# Fitting an antibody to a mixed surface

How can an antibody cover exposed hydrophobic side chains while accommodating the charges and backbone groups beside them? This site, on an addiction module antitoxin from Pseudomonadota, poses that problem across strands, a loop and a helix.

Target: MTRVSKEFIHEGRYCAEVQVELIEDDTAWSPYLSPAEVRKLECAREALRRGDLTEAAKYGRVFELMPVAAE

Starting antibody Fv: VH: EVQLVQSGAEVKKPGESLKISCKGSGYLFAAYATAWVRQMPGKGLEWMGMISPFLNQIRYSPSFQGQVTISADKSITTAYLQWSSLKASDTAMYYCARFGPYPYPAFQYWGQGTLVTVSS VL: DIVMTQTPLSSPVTLGQPASISCRSSQSVVSSDGDDYLSWLQQRPGQPPRLLIYKASNRASGVPDRFSGSGAGTDFTLKISRVEAEDVGVYYCMQSLQAPVTFGGGTKVEIK

Here is the predicted structure of the unmutated complex.
């Protein structure tokens, strides 16, 4: 059984909102991320780190963080 | 490369507080569970608990529930183990270790250890 | 709690000869996916533990093939086919099916 969650990855001036599936099973560690979902998050993080926003956007919504104005 | 680097050795007196740290690097820290393991002098290994930051989960061994606090700061990729009032019986080596992910339901990476000595 | 019992407590071995370490759990460590959540760790003198084997029989990355794990359910074995000087240390079995994670008492391997 799986449950959807959103995780927020922040690298430098960029953030990505990535949807992941959590696995709910009979282990004491439930819920948890599958290796595929962890890899998805890692790929998004690496894309943000190198500034590859096109690649990062394949994993979810990407935001540029801007200072709150005018100081 | 995956690394877990722990804070340095501590010498404390009973009743003092202490917070030791474990900084993870080379991986997406918040996506993995980080555990704390105690090894008393000349003894085996004891799992104290672990924290999974993205999941907002902290799990304690019943033997350590209420005795320590496990926490993490995702912004600096650091897990913490904390005592509010140390006892002489807290003298031990403390390791952090990264748990998982599946299919590795085990501790693949370990910190170098933090020796805590509590004496009058 | 799942109790992990290791034998022997000490295993002095001649260089180049095999070593065998036994671990028994007080209850099954098999999950619903059919895997045994049993691991073996090596702790060399003065060092942190190192993962050798996970899921009963899988070697962790960088672990020499002279290390092998076997068993299922409640009875598990770690074998070192030819003991080398660098294999001196304490070996622990560990279950991670249930919290709390529990370890065996350890087996000291040393060269005689």
């Amino acid at each position: 059984m799986t449950r959807v969650s959103k995780e927020f990855i922040h690298e430098g001036r960029y953030c990505a909102e990535v949807q992941v599936e959590l696995i709910e099973d009979d282990t004491a560690w439930s819920p948890y991320l599958s290796p595929a979902e962890v890899r998805k998050l890692e790929c998004a993080r690496e894309a943000l780190r190198r500034g590859d926003l096109t690649e990062a956007a394949k994993y979810g919504r990407v935001f540029e963080l801007m200072p709150v104005a005018a100081e | 490369e995956v690394q877990l680097v722990q804070s340095g050795a501590e010498v404390k007196k009973p009743g003092e507080s202490l917070k030791i740290s474990c900084k993870g690097s080379g991986y997406l820290f918040a996506a993995y569970a980080t555990a704390w393991v105690r090894q008393m002098p000349g003894k085996g290994l004891e799992w104290m608990g672990m924290i999974s930051p993205f999941l907002n989960q902290i799990r304690y061994s019943p033997s350590f529930q209420g005795q320590v606090t496990i926490s993490a700061d995702k912004s600096i990729t650091t897990a913490y183990l904390q005592w509010s009032s140390l006892k002489a019986s807290d003298t031990a080596m403390y390791y952090c270790a990264r748990f998982g992910p599946y299919p590795y339901p085990a501790f693949q990476y370990w910190g170098q250890g933090t020796l805590v000595t509590v004496s009058s | 709690d799942i109790v992990m019992t290791q034998t022997p407590l000490s295993s002095p071995v001649t260089l180049g000869q095999p070593a065998s370490i036994s671990c028994r759990s007080s209850q099954s460590v098999v999950s619903s996916d059919g895997d045994d959540y049993l691991s073996w760790l090596q702790q060399r003198p003065g060092q942190p533990p190192r993962l050798l084997i996970y899921k009963a029989s899988n070697r962790a990355s960088g672990v020499p093939d002279r290390f092998s794990g076997s068993g299922a359910g409640t009875d598990f074995t770690l074998k070192i086919s030819r003991v080398e000087a660098e294999d001196v240390g304490v070996y622990y079995c560990m279950q991670s099916l249930q919290a709390p994670v529990t370890f065996g008492g350890g087996t000291k391997v040393e060269i005689k």

All structures and binding effects here are computed predictions, not measurements. H: and L: mark the antibody's heavy and light chains, each numbered sequentially; target residues have no prefix. Each mutant is built from and compared with the reference, the best design so far.

## 1. H:R59→T

Problem: What does shortening a CDR-H2 side chain with H:R59→T do?

Solution: The predicted effect is neutral, so the reference stays. Threonine loses arginine's hydrogen bonds to the A28 and S30 backbone, suggesting they are dispensable.

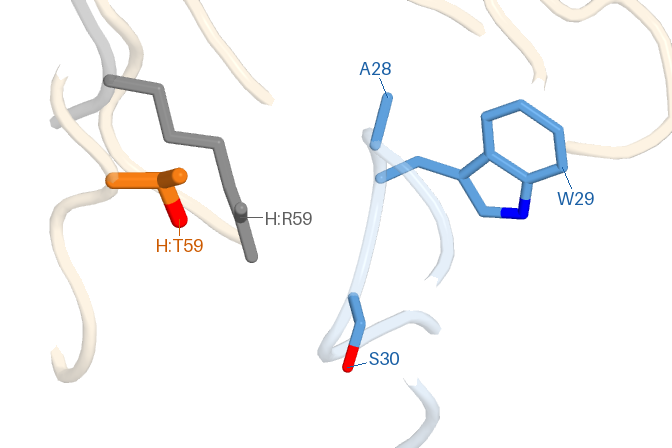
H:R59→T, old side chain gray and new orange, beside target A28, W29 and S30 in blue. These views use one predicted model apiece and draw its polar contacts as dashes; some don't hold up in repeat predictions, and the text doesn't count them.

## 2. H:R59→I, H:P103→W, L:S32→R, L:A99→M

Problem: How do swaps across four loops fare?

Solution: The predicted effect is strongly negative. L:S32 originally hydrogen-bonds to D26, but the mutant cannot be placed reliably, so contacts cannot identify the cause.

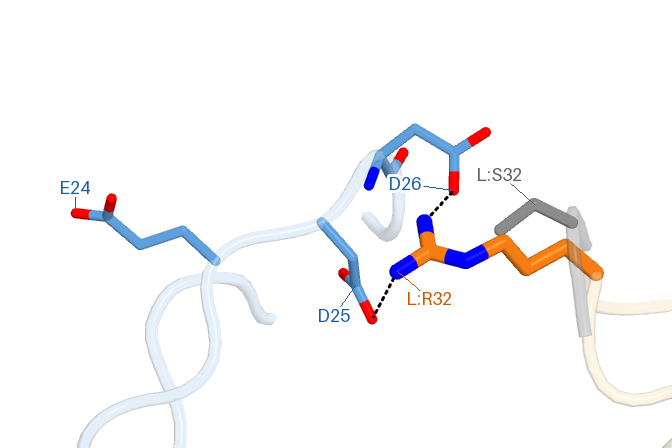
L:S32→R near E24, D25 and D26.

## 3. H:L28→R, H:F54→R, H:F99→M, L:Y37→L

Problem: What follows from adding two charges and removing three rings?

Solution: A large negative effect is predicted. In the reference, H:L28 meets the helix, H:F54 meets E7, H:F99 meets W29 and L:Y37 meets T27. Disrupted packing is plausible, but the mutant's placement is too uncertain to tell.

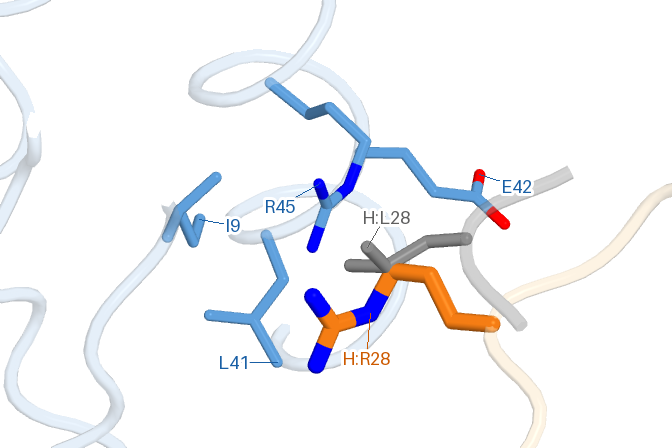
H:L28→R near I9, L41, E42 and R45.

## 4. H:S52→F

Problem: What if a CDR-H2 serine becomes aromatic?

Solution: The predicted effect is positive, and this becomes the reference. Serine has no lasting contact, whereas phenylalanine reaches L22, P31, Y32 and L33, probably shielding their nonpolar surfaces from water.

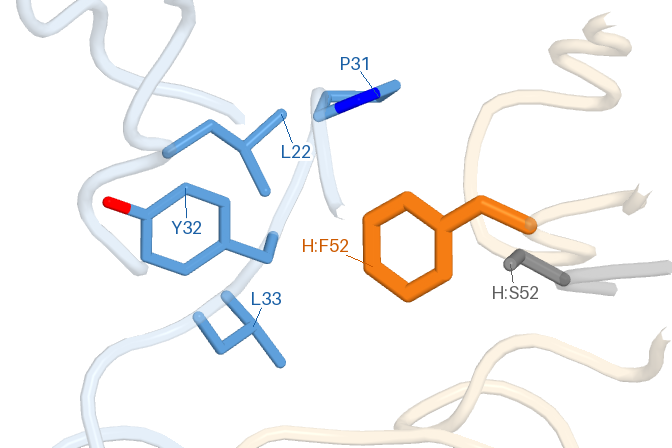
H:S52→F with L22, P31, Y32 and L33.

## 5. H:L28→I, H:F54→L

Problem: Does reshaping hydrophobic residues in CDR-H1 and CDR-H2 matter?

Solution: The predicted effect is strongly positive, and both swaps carry forward. H:I28 lies against L41, E42 and R45, while the H:Y27 backbone gains a hydrogen bond to R45. H:L54 only grazes strands that phenylalanine pressed against. Less bulk may improve seating, though neither swap is tested alone.

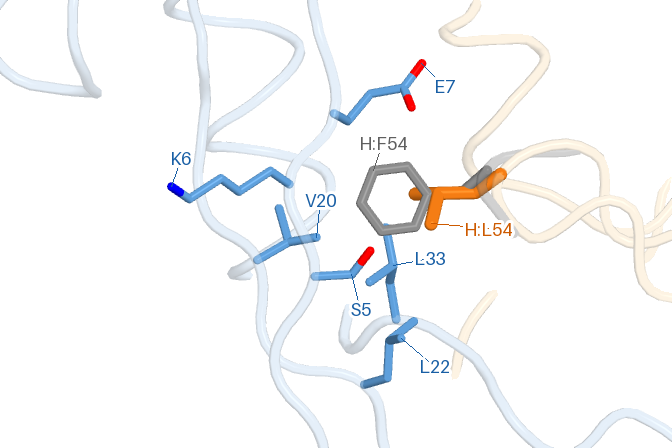
H:F54→L with S5, E7, V20 and L22.

## 6. H:A31→V

Problem: What does a branched side chain do at this CDR-H1 position?

Solution: Its predicted effect is strongly negative. Alanine rests on V38; valine meets L33 and L41 instead, and the H:Y27 bond to R45 disappears. The added bulk may displace the loop.

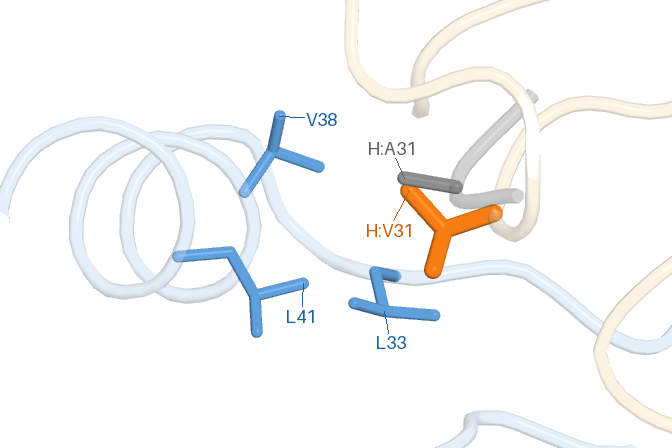
H:A31→V among L33, V38 and L41.

## 7. H:Y32→M, H:P103→V

Problem: What happens when CDR-H1 and CDR-H3 each trade a ring for an open chain?

Solution: The prediction is negative. Methionine gives up tyrosine's contact with V38, while valine retains proline's with P35. Lost packing or a looser loop could be responsible.

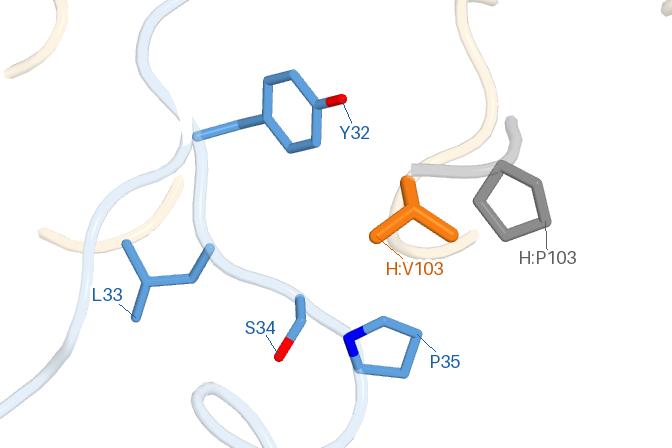
H:P103→V near Y32 and P35, with the old binder overlaid on the new pose.

## 8. H:I28→L, H:L55→V, H:P101→G, H:Y102→P

Problem: How does changing all three heavy-chain CDRs play out?

Solution: The predicted effect is about neutral, and the reference stands. H:L28 keeps the helix contacts and H:P102 still meets Y32. H:V55 loosens against L22 and P31, and H:G101 leaves V38. These losses may be minor or offset.

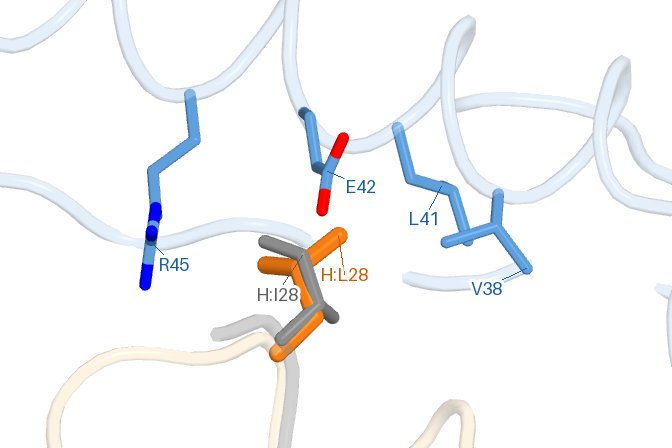
H:I28→L beside V38, L41, E42 and R45.

## 9. H:M50→R, H:R59→S

Problem: What if CDR-H2 carries its arginine elsewhere?

Solution: Essentially no change is predicted, so neither swap is kept. Methionine's packing on W29 and the H:R59 hydrogen bonds vanish, but H:R50 bonds to the S30 backbone, perhaps compensating.

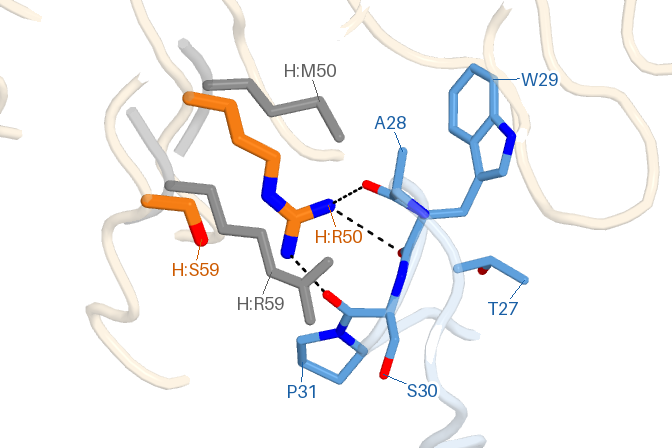
H:M50→R and H:R59→S along target residues T27 to P31.

## 10. H:I28→F, H:A33→W, H:P101→L, L:D36→N

Problem: What comes of three larger side chains and one less charge?

Solution: The predicted effect is positive, making this the reference. In CDR-H1, H:F28 extends from the helix to strand residues E7 and I9. Unlike alanine, H:W33 lies against W29 and S30 and hydrogen-bonds to the W29 and P31 backbone. H:L101 adds P35 to its V38 contact, while L:N36 remains unengaged. Broader coverage plausibly outweighs losses elsewhere, including the H:Y27 bond, but no single swap can be credited.

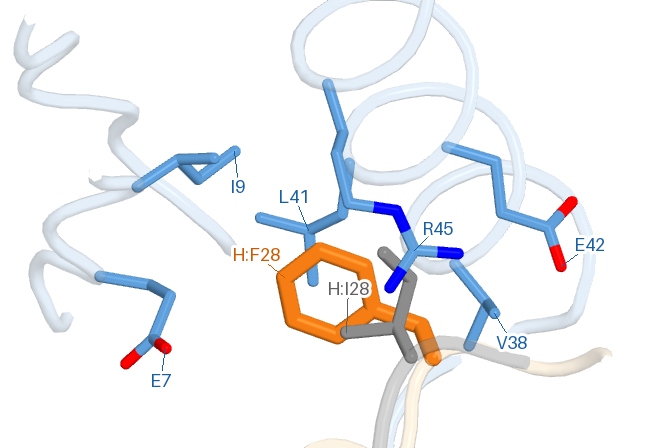
H:I28→F with E7, I9, L41, E42 and R45.

## 11. H:A31→I

Problem: How does the remodelled CDR-H1 respond to isoleucine?

Solution: A negative effect is predicted. Like valine, isoleucine exchanges V38 for L33 and L41, and H:Y32 also loses V38. This position appears to suit a small residue.

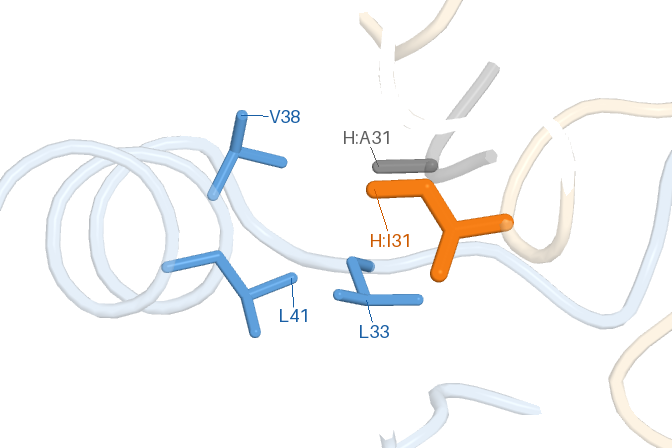
H:A31→I among L33, V38 and L41.

## 12. H:F28→I, H:A30→S, H:Q57→D, L:A99→L

Problem: What does this mix of polar and aliphatic swaps do?

Solution: The predicted effect is negative. H:S30 gains a hydrogen bond to E7 and L:L99 settles on A28, but H:I28 loses E7 and I9, and H:D57 only brushes P31. The gains apparently fail to compensate.

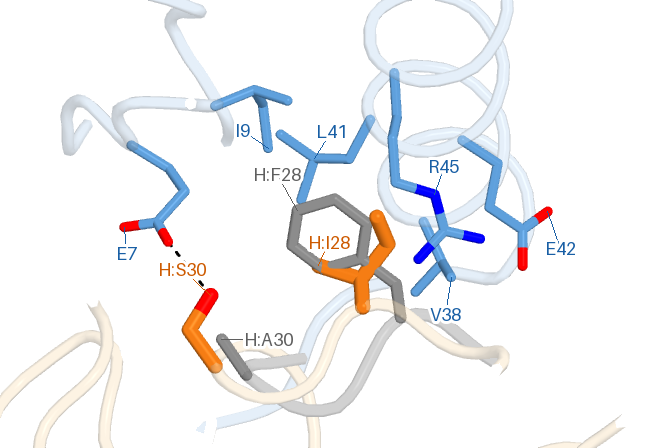
H:F28→I and H:A30→S near E7, I9 and L41.

## 13. H:F28→L, H:W33→Y, H:F52→R, L:Q98→E

Problem: What if three aromatics change alongside a CDR-L3 glutamine?

Solution: The prediction is strongly negative. H:L28 misses the strand, and H:Y33 lacks tryptophan's backbone bonds. H:R52 bonds to the P31 backbone but abandons L22 and L33; L:E98 stays peripheral. Reduced nonpolar packing is a likely cause.

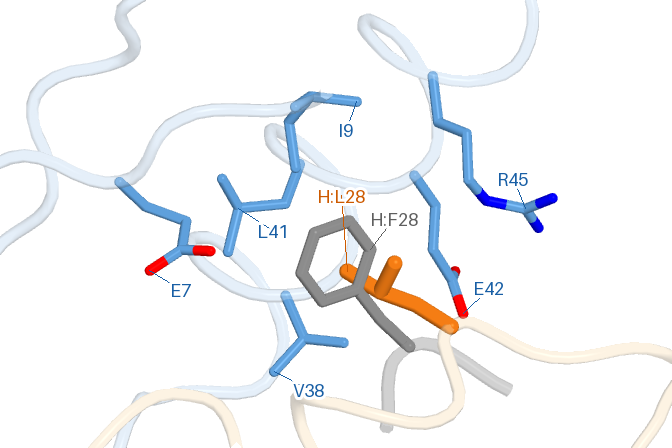
H:F28→L with E7, I9, L41, E42 and R45.

## 14. L:A99→V

Problem: What does modest enlargement in CDR-L3 bring?

Solution: It brings a negative predicted effect. Valine sits more firmly on A28, but contacts shift elsewhere: some form, while H:W33 loses S30 and H:P105 loses W29. The target loop may fit less well.

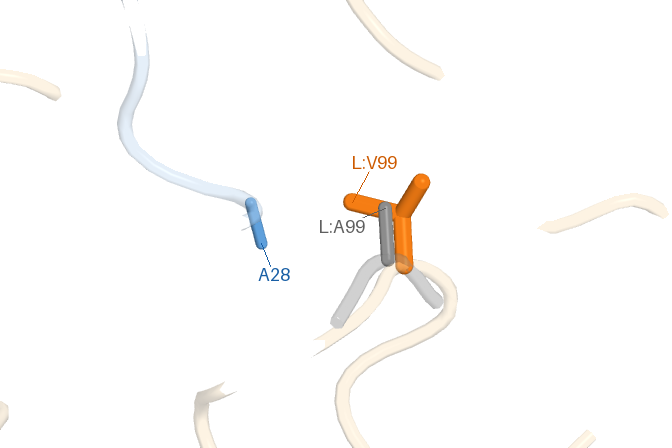
L:A99→V beside A28.

## 15. H:W33→N, H:Q57→F

Problem: What if CDR-H1 gives up an aromatic and CDR-H2 acquires one?

Solution: The predicted effect is negative. H:F57 meets P31 as glutamine does, while H:N33 keeps none of tryptophan's contacts. Asparagine can donate hydrogen bonds but may be too short here.

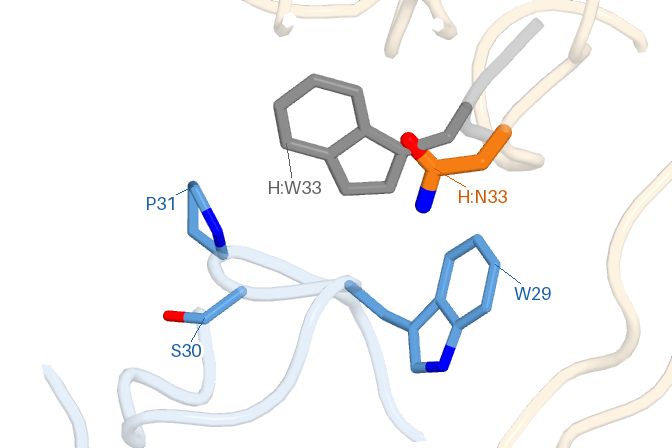
H:W33→N near W29, S30 and P31.

## 16. H:Y27→E

Problem: How does an acidic residue fare in CDR-H1?

Solution: The effect is predicted to be negative. Glutamate, like tyrosine, only skims R45, forming no salt bridge. H:R59 loses its bond to T27, but the contacts offer no clear explanation.

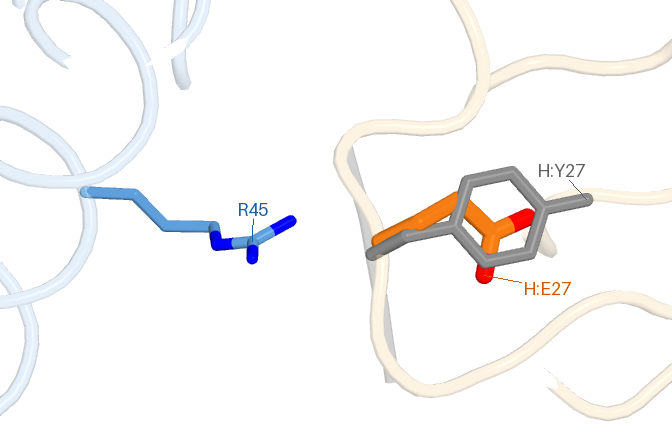
H:Y27→E beside R45.

## What the target favors

Mutant 10 is best overall, with a confidently modelled interface and far better predicted binding than the start. It carries H:L28→F, H:A33→W, H:S52→F, H:F54→L, H:P101→L and L:D36→N.

Final sequence: VH: EVQLVQSGAEVKKPGESLKISCKGSGYFFAAYWTAWVRQMPGKGLEWMGMIFPLLNQIRYSPSFQGQVTISADKSITTAYLQWSSLKASDTAMYYCARFGLYPYPAFQYWGQGTLVTVSS VL: DIVMTQTPLSSPVTLGQPASISCRSSQSVVSSDGDNYLSWLQQRPGQPPRLLIYKASNRASGVPDRFSGSGAGTDFTLKISRVEAEDVGVYYCMQSLQAPVTFGGGTKVEIK

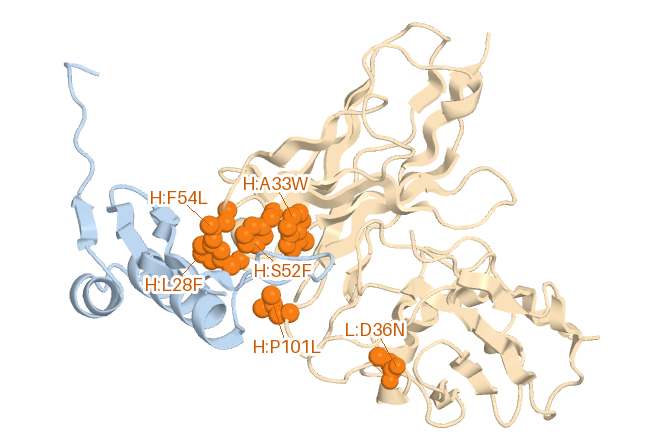
The final complex, with target pale blue, binder pale orange and changed side chains as orange spheres.

The predictions favor aromatics over the target's nonpolar patches. H:F52 on L22, P31 and L33 has the most direct support. H:F28 spanning strand and helix, H:W33 reaching the loop backbone, and aliphatic H:L54 and H:L101 are supported in combinations. Around them, H:Y32 covers V38, while H:F99, H:P105 and L:Y37 surround W29.

They also favor keeping H:A31 and L:A99 small, and tolerate replacing H:R59. They disfavor branched residues at those two alanines, glutamate in place of H:Y27, and combinations that trade aromatic packing for charge or a new hydrogen bond.